# Designing a minibinder against Ascaridoidea major sperm protein

The site on major sperm protein from Ascaridoidea posed a problem of mixed chemistry. Its strands and loops set acidic side chains beside nonpolar ones, so an 88-residue minibinder had to cover greasy surface without stranding charges away from water. All structures here were modelled, and computation, not measurement, decided whether an edit strengthened, weakened or maintained binding.

Target sequence: RYSLLLLLYQRMTSPNDVEPVLSIDPDAAHFLITGGKSEHMLVNTGEKRIAVKVRCSDNSLFRVCPVYMFVEAGSCNNLVITRLPGPPKVDKLVFHYVPCTERDIDPKDVFKKKAKPESIKLPMDTITPDDALQNWKKLKAVLKDRYEQTVLNVDERY

Starting binder: MSLSEEELRELFEEVLEDLKKKGASVFYINGIKYIIIFRSDGVAFKMEKRSKDGKKLFEGSLLAPADASKEEKFRYLEEIIEVAEALR

Computed backbone of the complex, before any changes:
């Protein structure tokens, strides 16, 4: 009883206006140069429905599904990125999003009205099978770096 | 602030309900954002804290595999919260 009320209070506490409402997991995509698919969840961490529009840095190399969508408050949508075979290169998706209401029926129409939506980016890169093994070894080292970077930021605040 | 085991179990049941209904559960404890996500390869338990300026101060993520039991998933929730509180 008390626990439920305390939990509801904590769930209603929102961050400031500069925090991104849209979250993507995983937060990066890695492809073989022979192509493939990458699956991501788009999570609306806010209290209002959002419309999302996806832009890609290379439309000839990638197919993204869906490109327009709604994401309900506190809910998520699946997104699949398909890369065609091609040379190694770095690319990105840009997710534009705006708050909307249940009266909005078509997400494309929501974007016709907005002058400057919020956005987040998803980096996309390429790896070879041999690079995947080497990247796994480097990932162990990078995770050590990330922990050290995190600790440094916390230590600087002490 | 530390949640009791009873409080954490109540939270966990709400998280499971959110996953079932919405595929994700989002909540805040002591200014730390938690995002729990049902994925095809399991359940991701994520947290982050940002400054007033929007800079990410810290973050973490755990992945419970798809075949994890309910009790194992509870231990992932317990752990992500414990780690986040230690960083706060």
């Amino acid at each position: 009883r008390y626990s439920l009320l305390l939990l509801l209070y904590q769930r209603m506490t929102s961050p400031n206006d500069v925090e991104p409402v849209l979250s993507i997991d995983p937060d990066a995509a890695h492809f073989l140069i022979t192509g493939g698919k990458s699956e991501h969840m788009l999570v609306n961490t806010g209290e209002k429905r959002i419309a999302v529009k996806v832009r890609c840095s290379d439309n000839s190399l990638f197919r993204v599904c869906p490109v327009y969508m709604f994401v309900e408050a506190g809910s998520c949508n699946n997104l699949v990125i398909t890369r065609l075979p091609g040379p190694p290169k770095v690319d990105k998706l840009v997710f534009h999003y705006v708050p909307c209401t249940e009266r909005d029926i078509d997400p494309k129409d929501v974007f016709k009205k907005k002058a400057k939506p919020e956005s987040i980016k998803l980096p996309m890169d390429t790896i070879t099978p041999d690079d995947a093994l080497q990247n796994w070894k480097k990932l162990k080292a990078v995770l050590k770096d990330r922990y050290e970077q995190t600790v440094l930021n916390v230590d600087e605040r002490y | 602030m530390s949640l009791s085991e009873e409080e954490l179990r109540e939270l966990f049941e709400e998280v499971l309900e959110d996953l079932k209904k919405k595929g994700a559960s989002v909540f805040y404890i002591n200014g730390i954002k938690y995002i729990i996500i049902f994925r095809s390869d399991g359940v991701a338990f994520k947290m982050e804290k940002r400054s007033k300026d929007g800079k990410k101060l810290f973050e973490g993520s755990l992945l419970a595999p798809a075949d994890a039991s309910k009790e194992e998933k509870f231990r992932y929730l317990e752990e992500i919260i414990e780690v986040a509180e230690a960083l706060r």

In the starting model, the binder's strands lay against target Met41, Val43 and Thr45, with basic side chains reaching target Glu19 and Asp25. Its first helix met target Leu7 and Arg11. Each design edited the incumbent, the best binder up to that point, and was compared with it.

## 1. Edits across the first three strands

This design combined Tyr28Ser, Ile29His, Lys33Asn and Lys46Tyr. Binder Tyr28 and Ile29 had only grazed the target, but Lys33 had formed a salt bridge with target Glu19 and a hydrogen bond to Thr45, and Lys46 had paired with target Asp25. The result was a large predicted loss, and the starting binder stayed. No reliable pose emerged. Removing both lysines from their acidic partners was a plausible cause, though no edit was isolated.

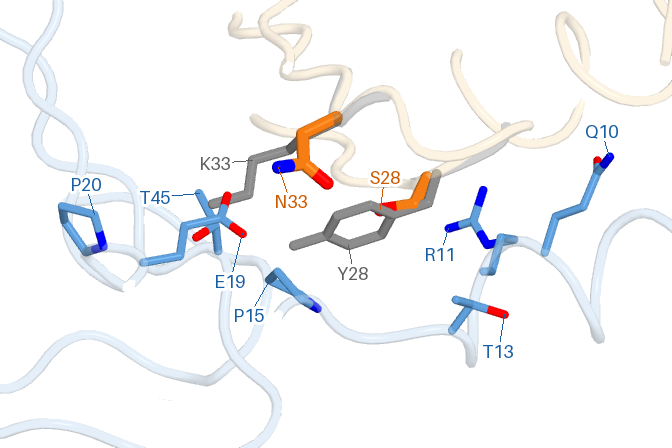
Tyr28Ser and Lys33Asn are overlaid on the earlier pose near target Glu19 and Thr45, with old side chains gray, new ones orange and target residues blue. Throughout, dashed lines are the polar contacts of just the one model drawn; only those that persist from model to model count as bonds in the text.

## 2. Charge reversal in the second helix

Glu79Lys replaced a binder glutamate that had no stable contact with the target. The modelled interface improved, and this design became the incumbent. Lys79 rested against target Glu148. A positive charge probably suited that acidic neighbor better, although no salt bridge appeared.

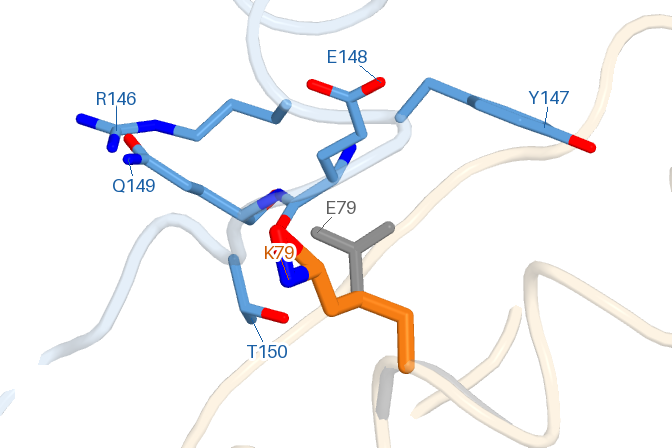
Glu79Lys is shown in an overlay of old and new binders near target Arg146, Glu148 and Gln149.

## 3. The end of the second helix

Leu87Val shortened a binder side chain that had brushed target Leu152. The edit was predicted to be harmless, without displacing the incumbent. Val87 skimmed target Val154 and Tyr158. Elsewhere, binder Leu3 and Tyr76 gained packing while Tyr28 left target Met12. Such a marginal position probably contributed little with either residue.

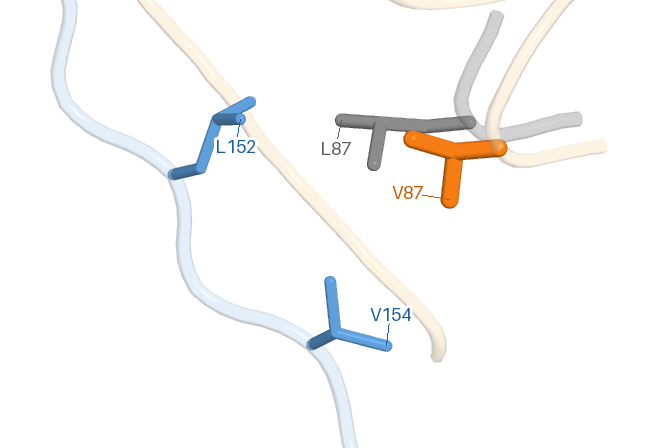
Leu87Val is shown with target Leu152 and Val154.

## 4. Changes of size and polarity

Lys22Ser, Val26Asp, Ile37Phe and Leu63Ile came together. Binder Lys22 had lain against target Gly74 and Ser75, Val26 against Thr45, and Ile37 against Asp25, Met41 and Val43, while Leu63 had no regular partner. The design was predicted to bind far worse and was dropped. It could not be placed on the target with confidence. A buried aspartate, a crowded phenylalanine or the loss of lysine's packing could each have been responsible.

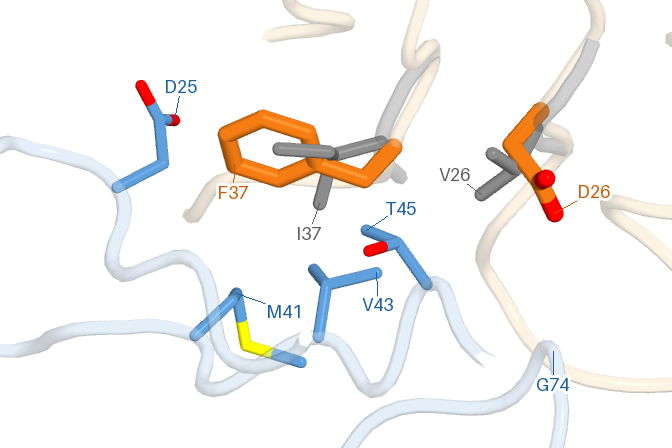
Val26Asp and Ile37Phe are overlaid on the earlier pose with target Asp25, Met41, Val43 and Thr45.

## 5. A ring on the fourth strand

Leu63Phe enlarged a binder residue that had made no lasting target contact. Predicted binding was essentially unchanged, so the incumbent remained. Phe63 only just reached target Leu143 and Arg146, probably burying too little surface to matter.

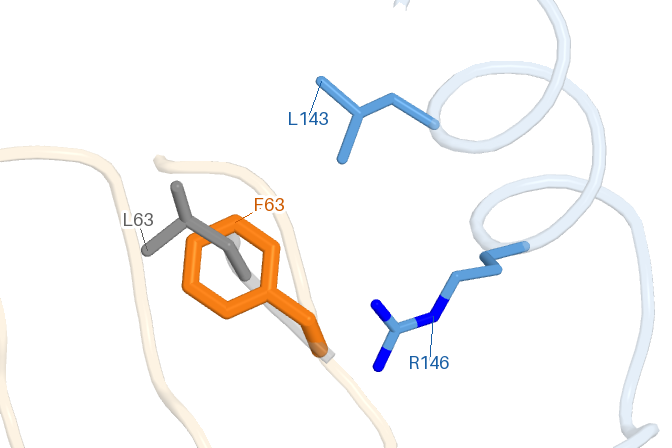
Leu63Phe is shown with target Leu143 and Arg146.

## 6. A loop aspartate

Asp53Gln neutralized a binder loop residue that had lightly touched target Val18. The edit was predicted to be tolerated, but was not kept. Although the pose shifted, Gln53 made the same faint contact, suggesting that charge mattered little here.

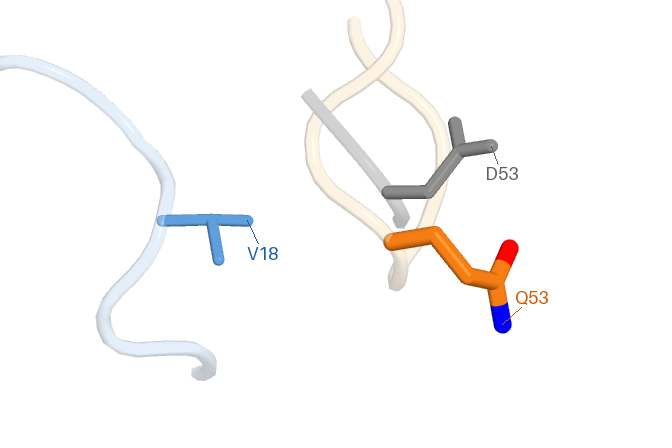
Asp53Gln is shown with target Val18.

## 7. A hydroxyl on the third strand

Ala44Ser added a hydroxyl to a binder residue that had scarcely reached target Asp25. This brought a predicted gain and a new incumbent. In a shifted pose, Ser44 hydrogen-bonded to Asp25, while binder Tyr28 lost its packing on target Met12. Serine probably helped by giving the carboxylate a hydrogen-bond donor with very little added bulk.

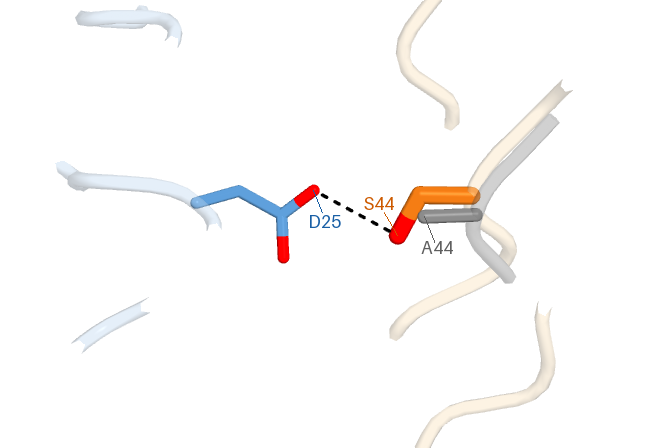
Ala44Ser is shown with target Asp25.

## 8. An edit on each strand

This design carried Tyr28Arg, Phe38Gln, Arg50Trp and Leu62Gln. In the incumbent, Tyr28 had hydrogen-bonded to target Glu19, Phe38 had grazed target Met41, Arg50 had rested on target Glu19 and Pro20, and Leu62 had no consistent contact. The combination was predicted to be advantageous, and all four edits were carried forward.

The pose moved, and Arg28 formed a salt bridge with target Glu19. Trp50 covered Glu19 and Pro20, and binder Glu48 no longer sat close to the like charge of Glu19. Gln38 and Gln62 remained peripheral. The new ion pair, aromatic packing on proline and reduced repulsion were all plausible contributors, but their shares could not be separated.

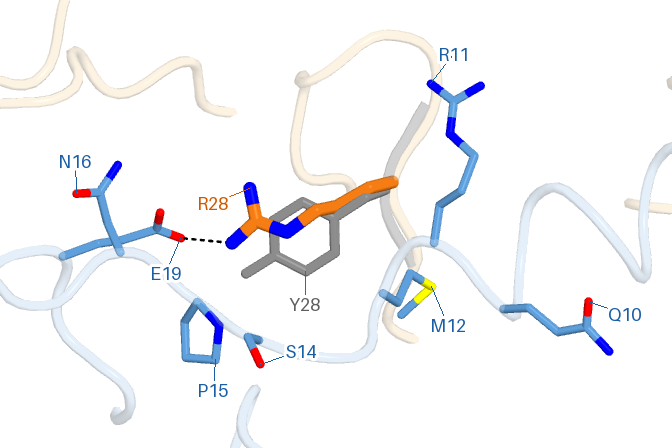
Tyr28Arg is shown with target Arg11, Met12, Pro15 and Glu19.

## 9. A leucine in the first helix

Glu14Leu removed a binder glutamate that by then hydrogen-bonded to target Tyr9. The modelled interface held level, and the incumbent stood. Leu14 brushed target Leu8 in a shifted pose, where binder Arg28 gained a hydrogen bond to the backbone of target Thr13 and Lys33 lost packing on target Glu19. The glutamate's bond was apparently dispensable or offset.

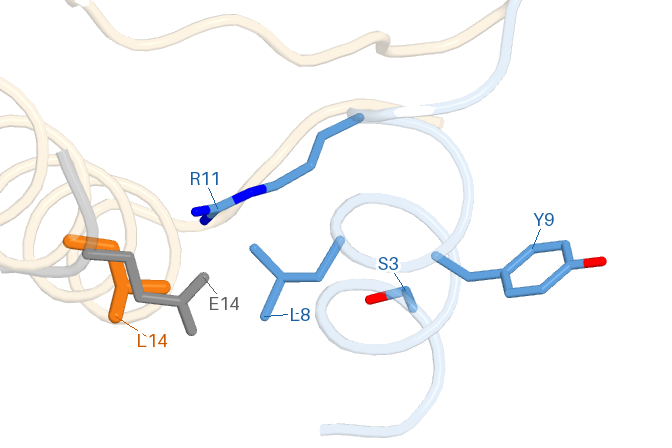
Glu14Leu is shown with target Leu8, Tyr9 and Arg11.

## 10. A methionine on the fourth strand

Gln62Met replaced a binder residue with no steady partner on the target. It gave neither a predicted gain nor a loss and was set aside. The pose adjusted and Met62 packed against target Thr150, a contact that seemed to add little.

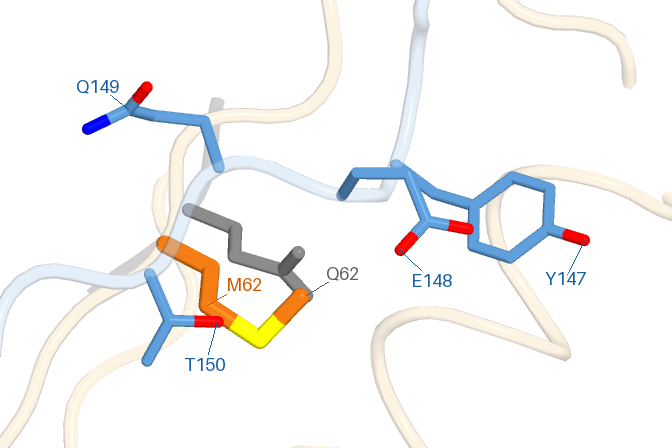
Gln62Met is shown with target Glu148, Gln149 and Thr150.

## 11. Acid to amide

Glu59Gln neutralized a binder glutamate that had sat near the like charge of target Asp27. The design was predicted to bind about as well as the incumbent, which was retained. With the pose shifted, Gln59 hydrogen-bonded to target Asp27, made a backbone hydrogen bond with Asp155 and packed on Tyr158, as did binder Lys56. These favorable-looking contacts did not explain the flat outcome.

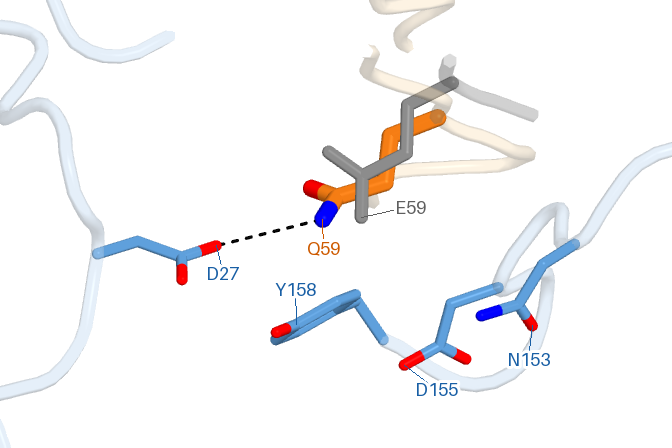
Glu59Gln is shown with target Asp27, Asp155 and Tyr158.

## 12. Arginine to amide

Arg39Gln changed a second-strand binder residue that had formed a salt bridge with target Asp25 and packed on Pro26. The modelled interface deteriorated, so Arg39 stayed. In an altered pose, Gln39 hydrogen-bonded to both the side chain and backbone of Asp25. Neutral hydrogen bonds apparently could not replace the charge pairing and the packing on proline.

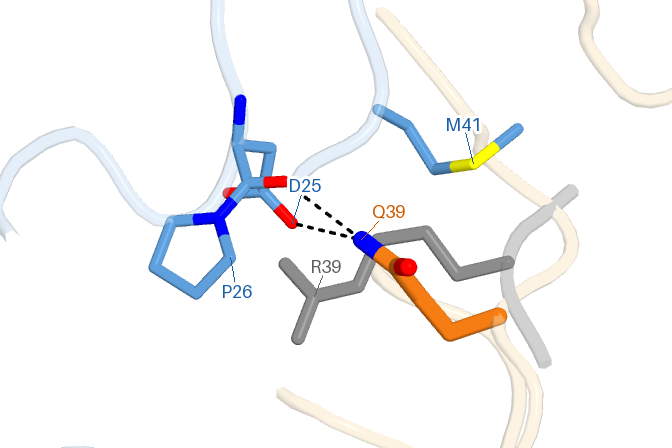
Arg39Gln is shown with target Asp25, Pro26 and Met41.

## 13. Both helices and the fourth strand

Glu7Asp, Glu14Thr, Phe58Tyr and Tyr76Met were made together. Binder Glu7 had packed on target Leu5 and Glu14 had bonded to target Tyr9, whereas Phe58 and Tyr76 had no persistent contacts. The set was predicted to be harmless but brought no gain, and was not adopted. The pose shifted, and none of the new residues engaged the target steadily. This again suggested that the first helix's glutamates carried little of the interface.

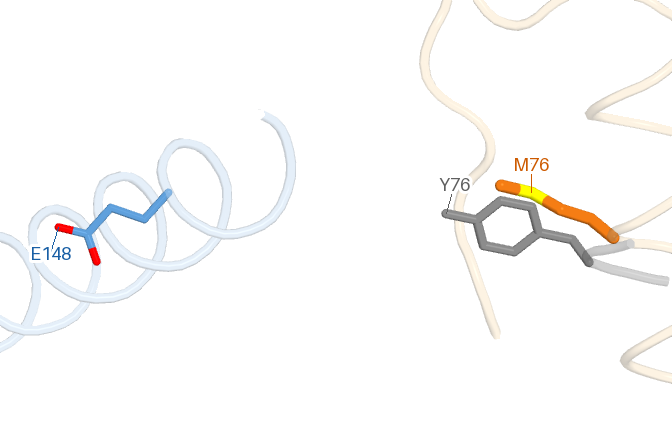
Tyr76Met is shown with target Glu148.

## 14. Ring to acid

Trp50Glu replaced the binder ring that had covered target Glu19 and Pro20. The edit was predicted to be severely damaging, and Trp50 was kept. Glu50 still touched Glu19 but lost Pro20, and the shifted pose also brought binder Glu48 close to Glu19. Repulsion among these carboxylates probably compounded the lost packing. Arginine and tryptophan had both reached the proline without adding negative charge.

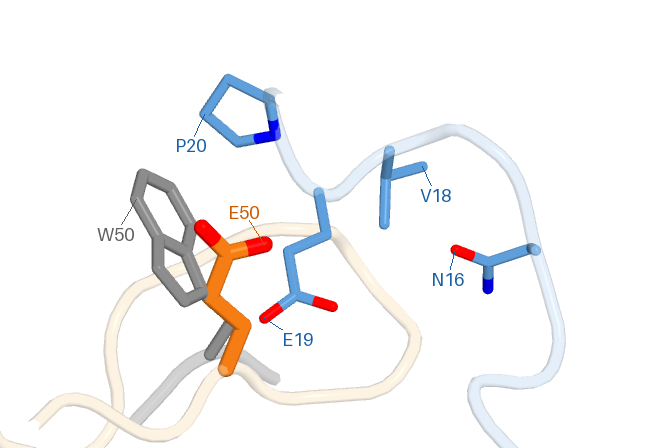
Trp50Glu is shown with target Val18, Glu19 and Pro20.

## 15. Arginine to alanine

Arg39Ala cut back the binder side chain that had paired with target Asp25 and lain against Pro26. A predicted loss followed, leaving the incumbent in place. The pose changed and Ala39 held no stable contact. Together with the glutamine result, this suggested that the position needed arginine's charge, its reach or both.

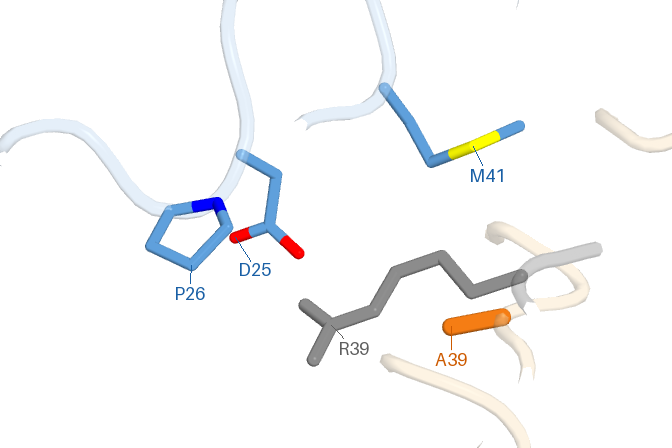
Arg39Ala is shown with target Asp25, Pro26 and Met41.

## 16. The first, third and fourth strands

This design joined Ala24Val, Ser44Asn, Leu57Phe and Glu59Ala. Binder Ala24 had nestled against target Val43 and Cys76, Ser44 had bonded to target Asp25, Leu57 had no regular contact, and Glu59 had been near target Asp27. It was predicted to bind worse and was discarded.

In the shifted pose, Val24 additionally touched target Ser75 and Asn44 kept a bond to Asp25, while Phe57 and Ala59 made only glancing contacts. Binder Lys22 lost its packing on target Gly74 and Ser75 and its backbone bond to Ser75, bonding instead to the Gly74 backbone. Binder Pro65 and Asp67 picked up target Arg146. The larger valine may have displaced Lys22, but the edits were not tested singly.

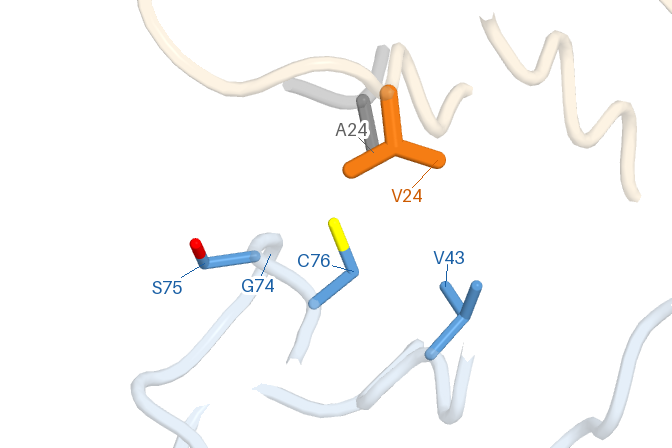
Ala24Val is shown with target Val43, Gly74, Ser75 and Cys76.

## 17. The first helix and first strand

Glu14Pro, Val26Gln, Phe27Val and Arg28Lys were combined. Binder Glu14 and Phe27 had contacted target Tyr9, Val26 had packed on target Thr45, and Arg28 had paired with target Glu19. The modelled interface deteriorated, and the incumbent was unchanged.

Pro14 and Val27 had no steady contacts in the shifted pose, and binder Ile35 came off target Val43. Gln26 packed on target Met12 and Thr45 and bonded to the Thr45 backbone, while Lys28 bridged to target Asp17 and Glu19. Lost nonpolar packing, or a proline distorting the helix, may have outweighed these additions, though no single edit could be blamed.

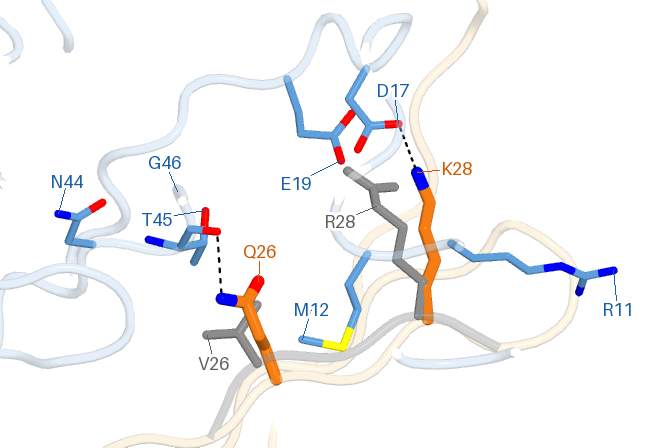
Arg28Lys and Val26Gln are shown with target Met12, Asp17, Glu19 and Thr45.

## The best design and what the target wanted

Design 8 was the best overall, carrying Tyr28Arg, Phe38Gln, Ala44Ser, Arg50Trp, Leu62Gln and Glu79Lys. It showed a large predicted gain over the start and a confidently modelled interface.

Final binder: MSLSEEELRELFEEVLEDLKKKGASVFRINGIKYIIIQRSDGVSFKMEKWSKDGKKLFEGSQLAPADASKEEKFRYLEKIIEVAEALR

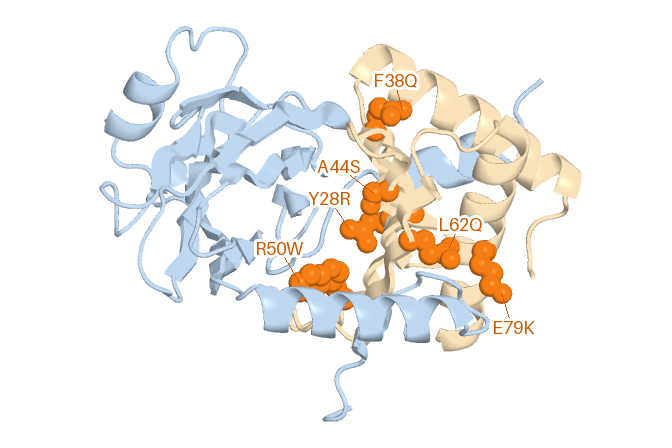
The final complex is shown with the target pale blue, the binder pale orange and side chains that differ from the start as orange spheres.

The predictions favored positive charges and hydrogen-bond donors around target Asp25, supplied by binder Arg39, Ser44 and Lys46. Single edits supported the arginine and the serine. At target Glu19 and Pro20, the favored arrangement was basic side chains at binder positions 28 and 33, with broad packing from Trp50. Lysine was also preferred to glutamate at binder position 79, although it had no steady contact in the final model.

Binder Ala24, Val26, Ile35 and Ile37 provided compact nonpolar cover over target Met41, Val43, Thr45 and Cys76, flanked by binder Lys22 on target Gly74 and Ser75 and binder Phe27 on target Tyr9. The case for preserving these rested on contacts and combined edits, so it was less certain.

The predictions argued most clearly against an acid at binder position 50 and against replacing Arg39 with a shorter, neutral residue. Single edits at binder positions 14, 53, 59, 62, 63 and 87 made little difference, even when they added contacts. The modelled site favored a binder that satisfied target Asp25 and Glu19 while keeping the neighboring nonpolar surface closely covered.